Designing a minibinder against the nuclease SfsA

The target is SfsA, a DNA/RNA nuclease from Desulfurococcaceae. Its binding site spans loops, strands and helices, and combines several arginines with an accessible phenylalanine.

Target sequence, possibly a single domain: MLKLFKLNNLIKCLLIDRLNRFTVRVVVGGEVSLAHLTNTGRLSEYLISGREGFCSVISGPRLNYRLVAVRDIEGYAILDTLTQSRVFEYLLNHGLIPWLSGCSLRKRNFRLGSEVIDYFLECADGARLVELKSAVLRLGGDFASYPDCPTIRGRRQINALAEYSNVFKSCVVFMASLPNVKSFKPYCLGDPDIPHVMRYASGKGVVFKAINSYLDEEGWVVLGDTDLPVSLEC

Starting 82-residue binder: MSREEILKIARKFLRLMKRAYKSGDYKGFYNEYMEFAGFLIENGIVPNDKDYDELGPKEAVDYLKELYNNKTLDEVMKEFFS

Here is the predicted structure of the unmutated complex.
């Protein structure tokens, strides 16, 4: 396992409850506060009253905290999708993703038809589109999974990559940002249409990859595997 | 939270979202939109029965335009508190 970088400005918190998809109630420094939650998944295995987590301080219009990570069986799962994106970009910029060797970030927020894809990369063999998806759901044993609830937006983005596959090579990267996983598979009970969309996209040439990382006890982002095995089977 | 405080925060969200959308920072727009949706739900301005997080940036802009309905922010928020 490789320590990549340390997250600065983390503050320990305790989870109280989830008010809605975008907001959790936490205790920071003995006081109840609200924290922004960028991951809109169900996250029921993490958002448990009394569970330890890490927040970062933000300067939002209303909220001063963002929930970054929550205690897992060891270390912490990185729930924050902004942090997951930072991990991906760090790996890319440092040449730590062998299957993206020779690729560099050209543009973020690439418009593809009516959708927006996270990254446009310039690679030796041409352009490559990359869409990140949070995969912090743990399924029996050692699987990281996506999604943990229905995701119309996720299905639209994957379908768009497939529809434009004759123009752009592309991949979907599952950020398996939790400790102690050995592979990825889709959670078909979370969204029964996801396996169909993923198989269709795979048949059109969209590549599915998974990257394992998590947060350790000291606040370091730790790399587990940049090429975590991916199954498209439930 | 007072009506005046709610309007102040809503104006700030809308300015940030408009700037991000116009500049092509769609991820920034989307993140601000989600925080705004949480704010609106928590203050009873919109119900927690729509999948606000399933809207893409263009759809979220279209939703905000429907809320405006050719009205200013102040006019829209006045209706929510009437």
């Amino acid at each position: 396992m490789l320590k990549l970088f340390k997250l600065n400005n983390l503050i320990k918190c305790l989870l109280i409850d989830r008010l809605n998809r975008f907001t959790v109630r936490v205790v920071v420094g003995g006081e109840v506060s609200l924290a922004h939650l960028t991951n809109t998944g169900r996250l029921s295995e993490y958002l448990i009253s009394g569970r330890e987590g890490f927040c970062s301080v933000i300067s939002g219009p209303r909220l001063n905290y963002r929930l970054v990570a929550v205690r897992d069986i060891e270390g912490y799962a990185i729930l924050d999708t902004l942090t997951q994106s930072r991990v991906f970009e760090y790996l890319l910029n440092h040449g730590l993703i062998p299957w993206l060797s020779g690729c560099s970030l050209r543009k973020r927020n690439f418009r593809l038809g009516s959708e927006v894809i996270d990254y446009f990369l310039e690679c030796a063999d041409g352009a490559r589109l990359v869409e990140l998806k949070s995969a912090v759901l743990r399924l029996g044993g050692d699987f990281a999974s996506y999604p943990d609830c229905p995701t119309i937006r996720g299905r639209r983005q994957i379908n768009a990559l497939a529809e434009y596959s004759n123009v752009f090579k592309s991949c979907v990267v599952f950020m398996a940002s939790l400790p102690n996983v050995k592979s990825f598979k889709p959670y078909c009970l979370g969204d029964p249409d996801i396996p169909h969309v993923m198989r269709y996209a795979s048949g059109k040439g969209v590549v599915f990859k998974a990257i394992n990382s998590y947060l350790d006890e000291e606040g370091w982002v730790v790399l587990g595997d940049t090429d975590l095995p991916v199954s498209l089977e439930c | 939270m007072s009506r005046e405080e709610i309007l102040k925060i809503a104006r700030k969200f809308l300015r940030l979202m408009k700037r991000a959308y116009k500049s092509g920072d769609y991820k920034g727009f989307y993140n601000e939109y989600m925080e705004f949706a949480g704010f609106l739900i928590e203050n009873g301005i919109v119900p927690n029965d729509k999948d606000y997080d399933e809207l893409g940036p263009k759809e979220a802009v279209d939703y905000l335009k429907e809320l405006y309905n050719n009205k200013t922010l102040d006019e829209v928020m006045k209706e929510f508190f009437s």

All structures and binding effects here are computed rather than measured. Each round makes a substitution in the template, meaning the best design so far.

Following E54D in round 1, the complex shows essentially unchanged predicted binding, and the template stays. Binder loop residue E54 lies against target T151 and I152 and hydrogen-bonds to the backbone of I152 and R153. The shorter aspartate keeps only the I152 packing and a bond from its own backbone to target R156. Elsewhere, binder Y30 gains a hydrogen bond to target R153, while binder E59 loses its salt bridge to R156. Retaining an acid near these arginines may cushion the losses.

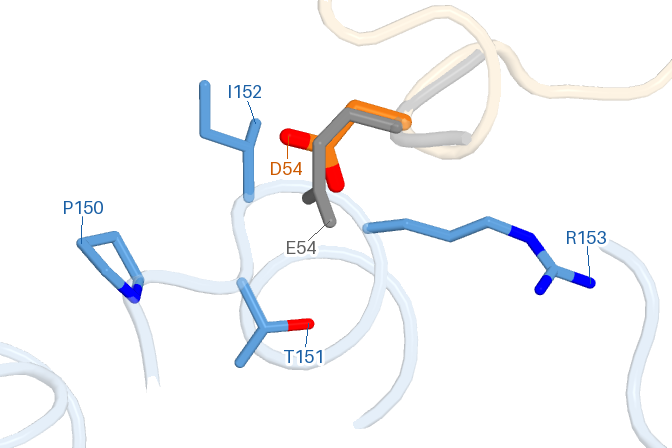
E54D, with the old side chain gray, the new one orange and target P150, T151, I152 and R153 blue. Only one of the repeated predictions is pictured each time, with dashes for its possible hydrogen bonds; the description keeps to bonds found in a majority of the models.

For binding to the target, G24Q in round 2 is predicted to be inconsequential and is not kept. This loop glycine grazes target N109, and glutamine only skims K107 and N109, adding no substantial contact.

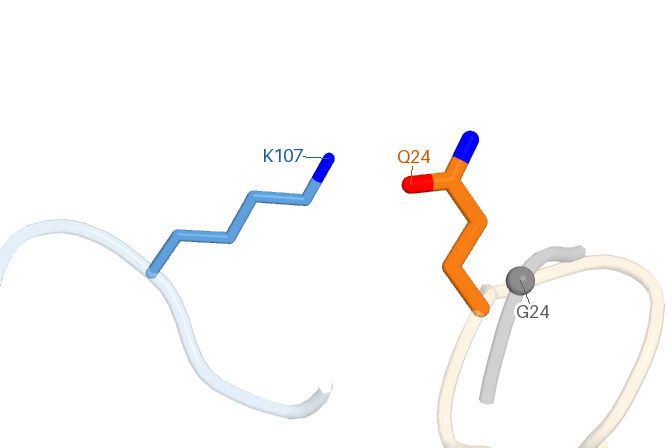
G24Q beside target K107.

In round 3, N48M is likely beneficial for binding, and it joins the template. The loop asparagine brushes target L19 and N20, and methionine brushes only L19. A nonpolar side chain may suit that leucine, but such faint contacts do not explain the gain.

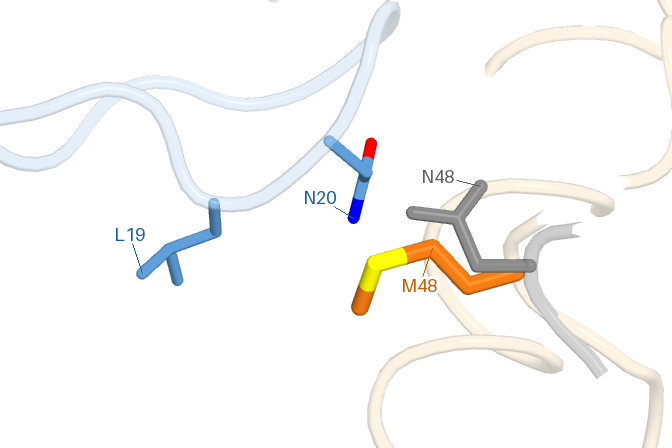
N48M beside target L19 and N20.

Carrying M34N in round 4, the binder is predicted to bind far worse than the template. M34, in binder helix 2, rests against target F22, whereas the variant cannot be placed reliably. A short polar amide is probably a poor partner for the aromatic ring.

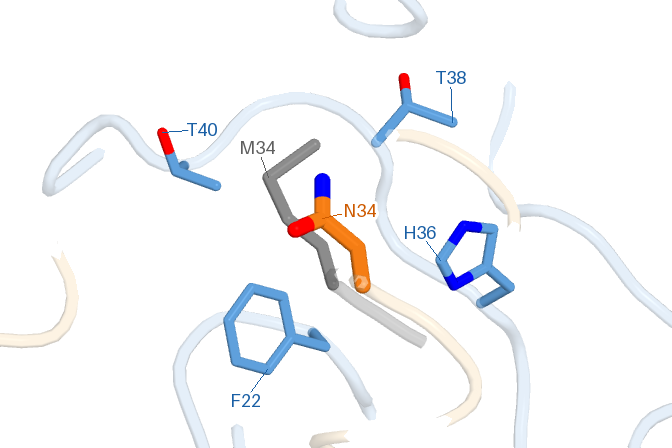
M34N with target F22, H36, T38 and T40.

Under G56N in round 5, predicted affinity moves upward, and the substitution is kept. The loop glycine has only marginal contact with target R153 and R156. Asparagine hydrogen-bonds to the backbone of target S114, plausibly giving the loop another anchor.

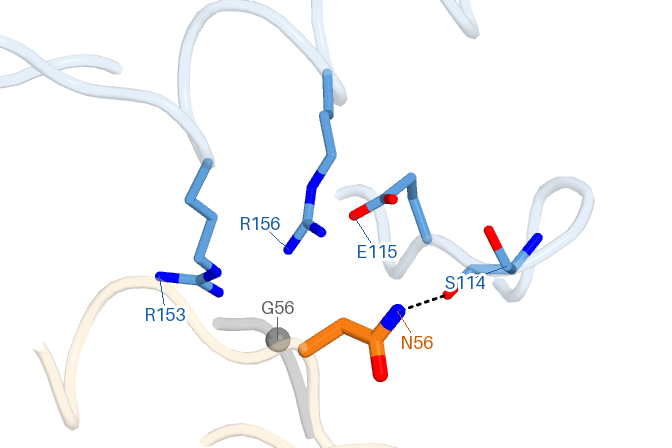
G56N with target S114, E115, R153 and R156.

Following F39Q in round 6, the complex shows severely impaired predicted binding. F39 in helix 2 lies against target R62, and the glutamine variant has no dependable bound arrangement. The ring probably offers the arginine a broad surface that a flexible amide cannot replace.

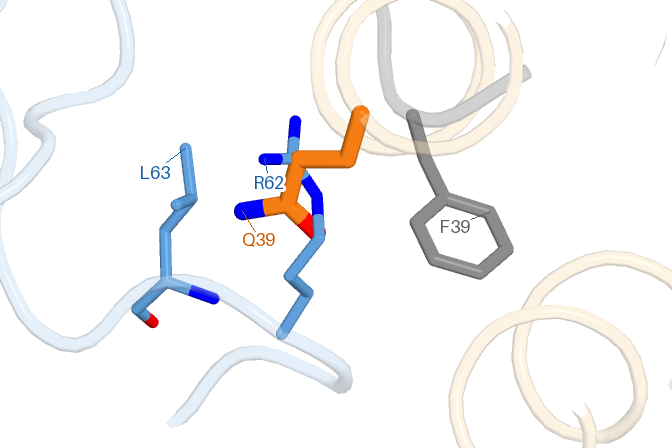
F39Q laid onto the earlier design's pose, with target R62 and L63.

For binding to the target, E54M in round 7 is predicted to be very harmful. The variant's placement is uncertain, but methionine has neither the charge of glutamate nor its oxygens for bonding to the target backbone at I152 and R153. Since aspartate is tolerated, the acidic group seems to matter more than length.

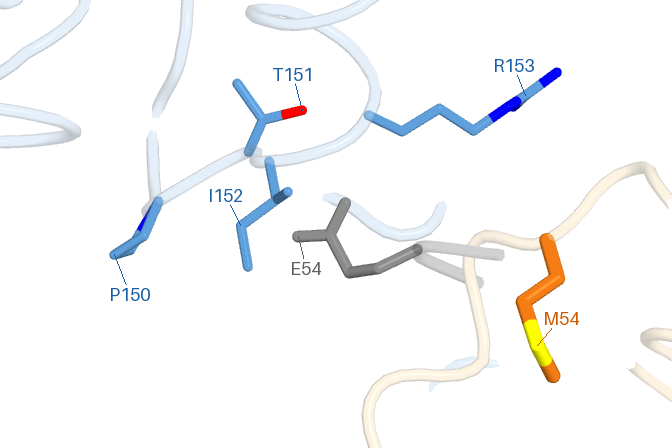
E54M laid onto the earlier design's pose, with target T151, I152 and R153.

In round 8, E42I is likely, relative to the template, highly detrimental to binding. E42 in helix 2 hydrogen-bonds to target N20 and T23 and forms a salt bridge with R62. The isoleucine side chain can do neither, which may be why no convincing complex emerges.

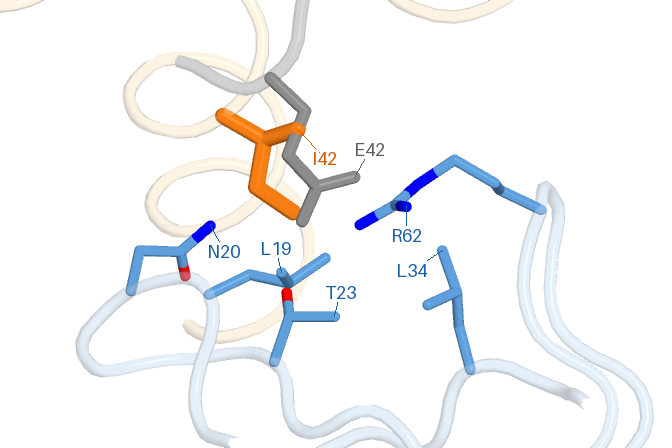
E42I laid onto the earlier design's pose, with target N20, T23 and R62.

Carrying E42Y in round 9, the binder is expected to bind far worse than the template, and its position on the target is unresolved. Tyrosine can hydrogen-bond, but a hydroxyl on a bulky neutral ring apparently cannot replace the carboxylate among target N20, T23 and R62.

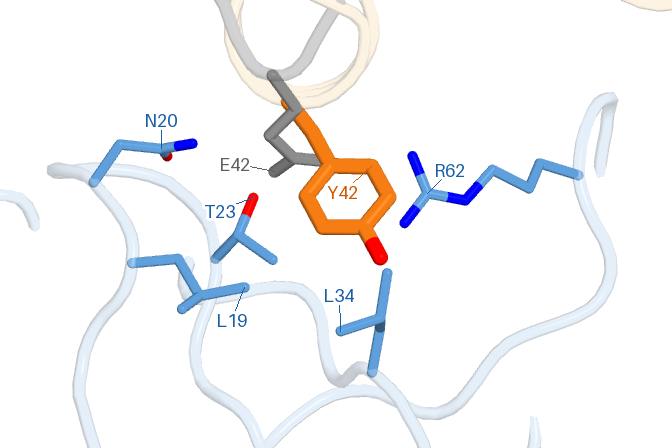
E42Y with target N20, T23 and R62.

Under K27H in round 10, computed affinity moves downward. K27 in helix 2 forms a salt bridge with target D118, and its backbone bonds to target N109. Histidine keeps the backbone bond and leans against target L82, but loses the bridge, probably because it is shorter and mostly uncharged.

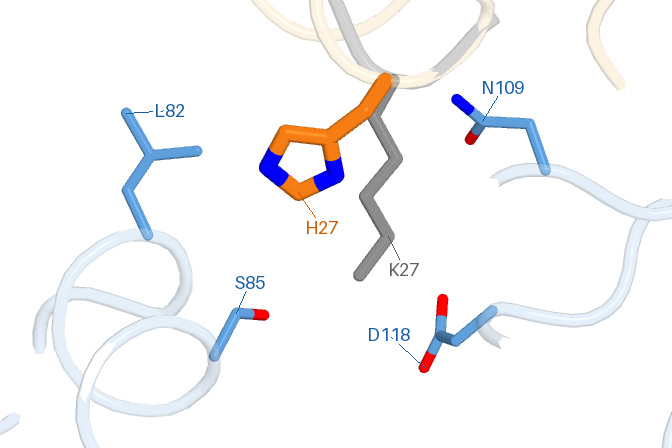
K27H with target L82, S85, N109 and D118.

Following M34F in round 11, the complex shows improved predicted binding. Phenylalanine keeps methionine's contact with target F22 and also reaches T40, suggesting that the ring covers this patch more fully. M34F joins N48M and G56N in the template.

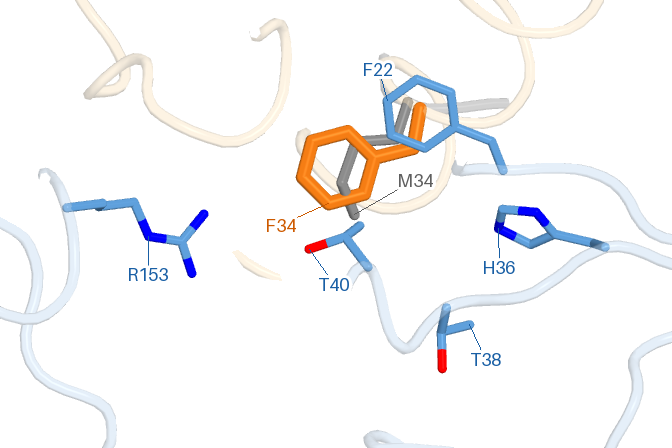
M34F with target F22, H36, T38 and T40.

For binding to the target, E42R in round 12 is predicted to be very damaging, leaving no trustworthy bound structure. It removes the acid that links target N20, T23 and R62, and its positive charge would presumably repel R62.

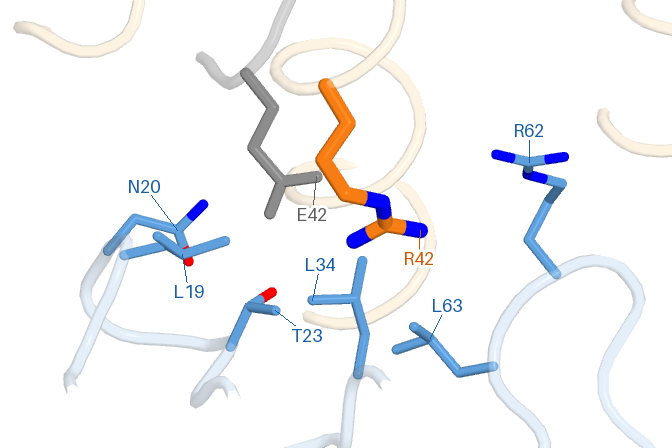
E42R with target N20, T23, R62 and L63.

In round 13, F34N is likely to be strongly detrimental to binding. Asparagine still meets target F22 but loses T40, and binder E35 loses its hydrogen bond to the backbone of target L63. As in round 4, this position appears to need a large nonpolar surface.

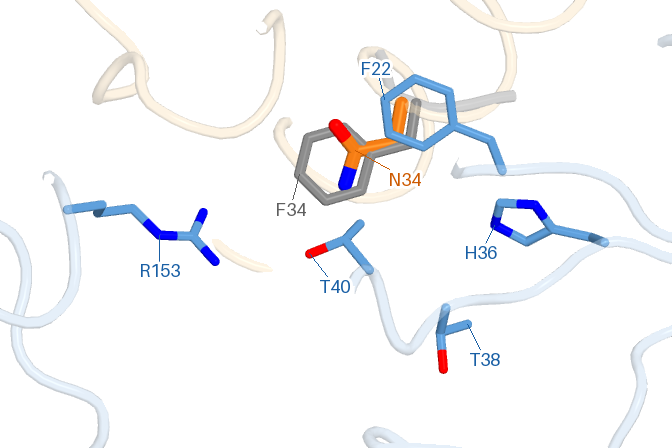
F34N with target F22, H36, T38 and T40.

Carrying K50W in round 14, the binder is predicted to bind worse than the template. The loop lysine only grazes target R21, and tryptophan finds no lasting contact, although the backbone of binder G24 gains a hydrogen bond to target N109. These contacts leave the decline unexplained.

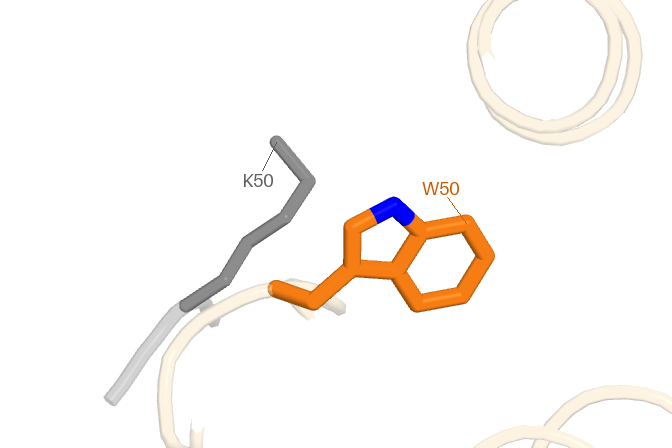
K50W, with the old binder laid onto the new pose and no target residue close enough to draw.

Under G38A in round 15, modelled affinity falls. G38 in helix 2 sits lightly against target N20, F22, T23 and R62. The added methyl meets F22, but binder I41 and E42 lose their contacts with target N20, and binder E35 loses its bond to the target L63 backbone. Even this small group may hinder the helix's close approach.

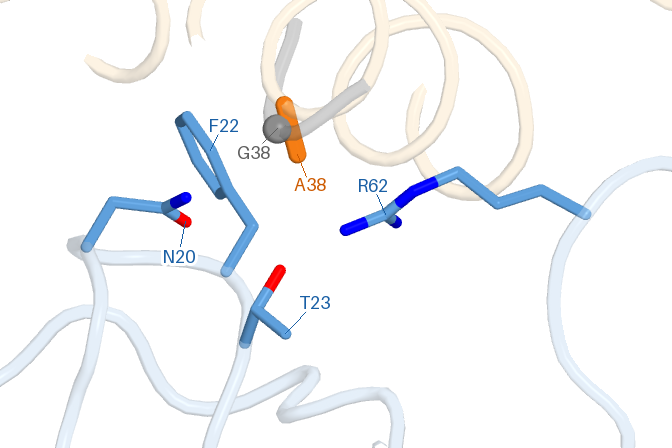
G38A with target N20, F22, T23 and R62.

Following G38Y in round 16, the complex shows greatly impaired predicted binding and no reliable geometry. The space beside target N20, F22 and T23 that accommodates glycine probably has no room for a ring, consistent with the milder loss from alanine.

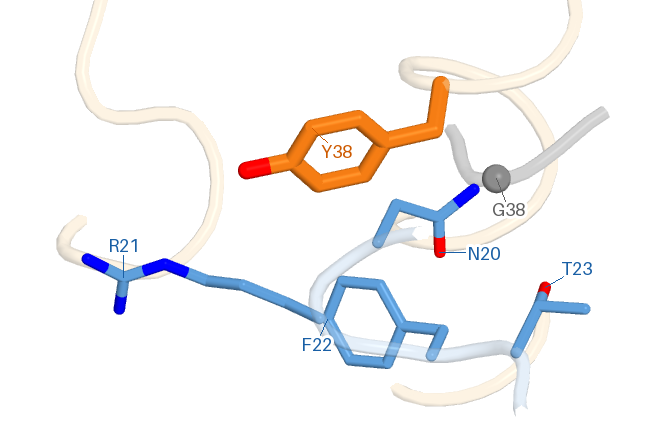
G38Y with target N20, R21, F22 and T23.

For binding to the target, K50I in round 17 is computed to be very harmful. Lysine's faint contact with target R21 gives way to no persistent contact, and binder Y26 stops resting against target R111. A hydrophobic residue might disturb this loop, but the contacts hardly account for so large a drop.

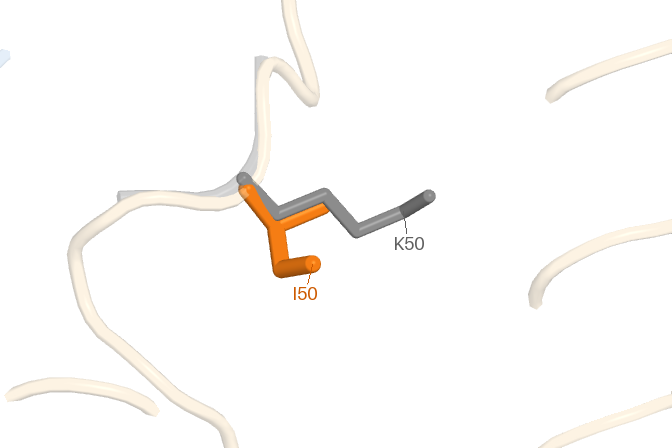
K50I, with no target residue close enough to draw.

In round 18, Y30R is likely beneficial for binding, and it enters the template. The tyrosine in helix 2 scarcely reaches target R153, whereas arginine lies against it, and binder I9 gains contact with target P61. The closer packing may outweigh the cost of bringing like charges together, though that explanation is uncertain.

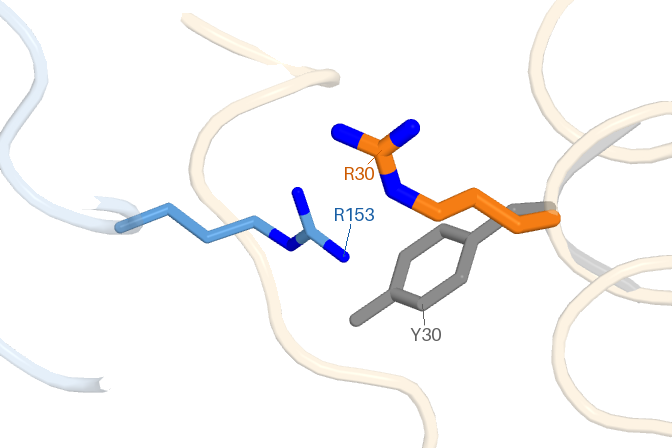
Y30R beside target R153.

The best design overall carries Y30R, M34F, N48M and G56N. It is predicted to bind far better than the starting binder, with a confidently modelled interface.

Final sequence: MSREEILKIARKFLRLMKRAYKSGDYKGFRNEYFEFAGFLIENGIVPMDKDYDELNPKEAVDYLKELYNNKTLDEVMKEFFS

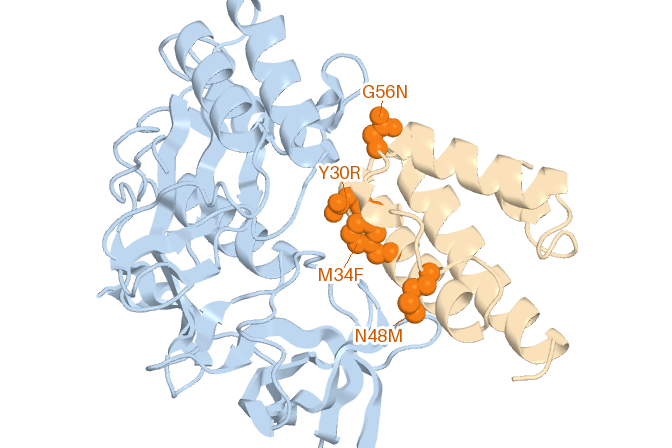
The final complex, with the target pale blue, the binder pale orange and the side chains that differ from the start as orange spheres.

The predictions favor a binder whose helix 2 fits closely around target F22 and R62. That means a large nonpolar residue at binder position 34, with phenylalanine the best tried, glycine at 38, phenylalanine at 39 and glutamate at 42. They also favor lysine at 27 for target D118, an acid at 54 near target R153 and R156, and asparagine at 56 for the target S114 backbone. Arginine at 30 and methionine at 48 help for less clear reasons. Binder helix 1 covers target P61, and binder D51 and D53 pair with target R21, though no round tests these contacts.

The predictions disfavor small or flexible amides at binder positions 34 and 39, added bulk at 38, loss of the native charge at 27, 42 or 54, and hydrophobic replacements for K50, despite how little that lysine touches the target.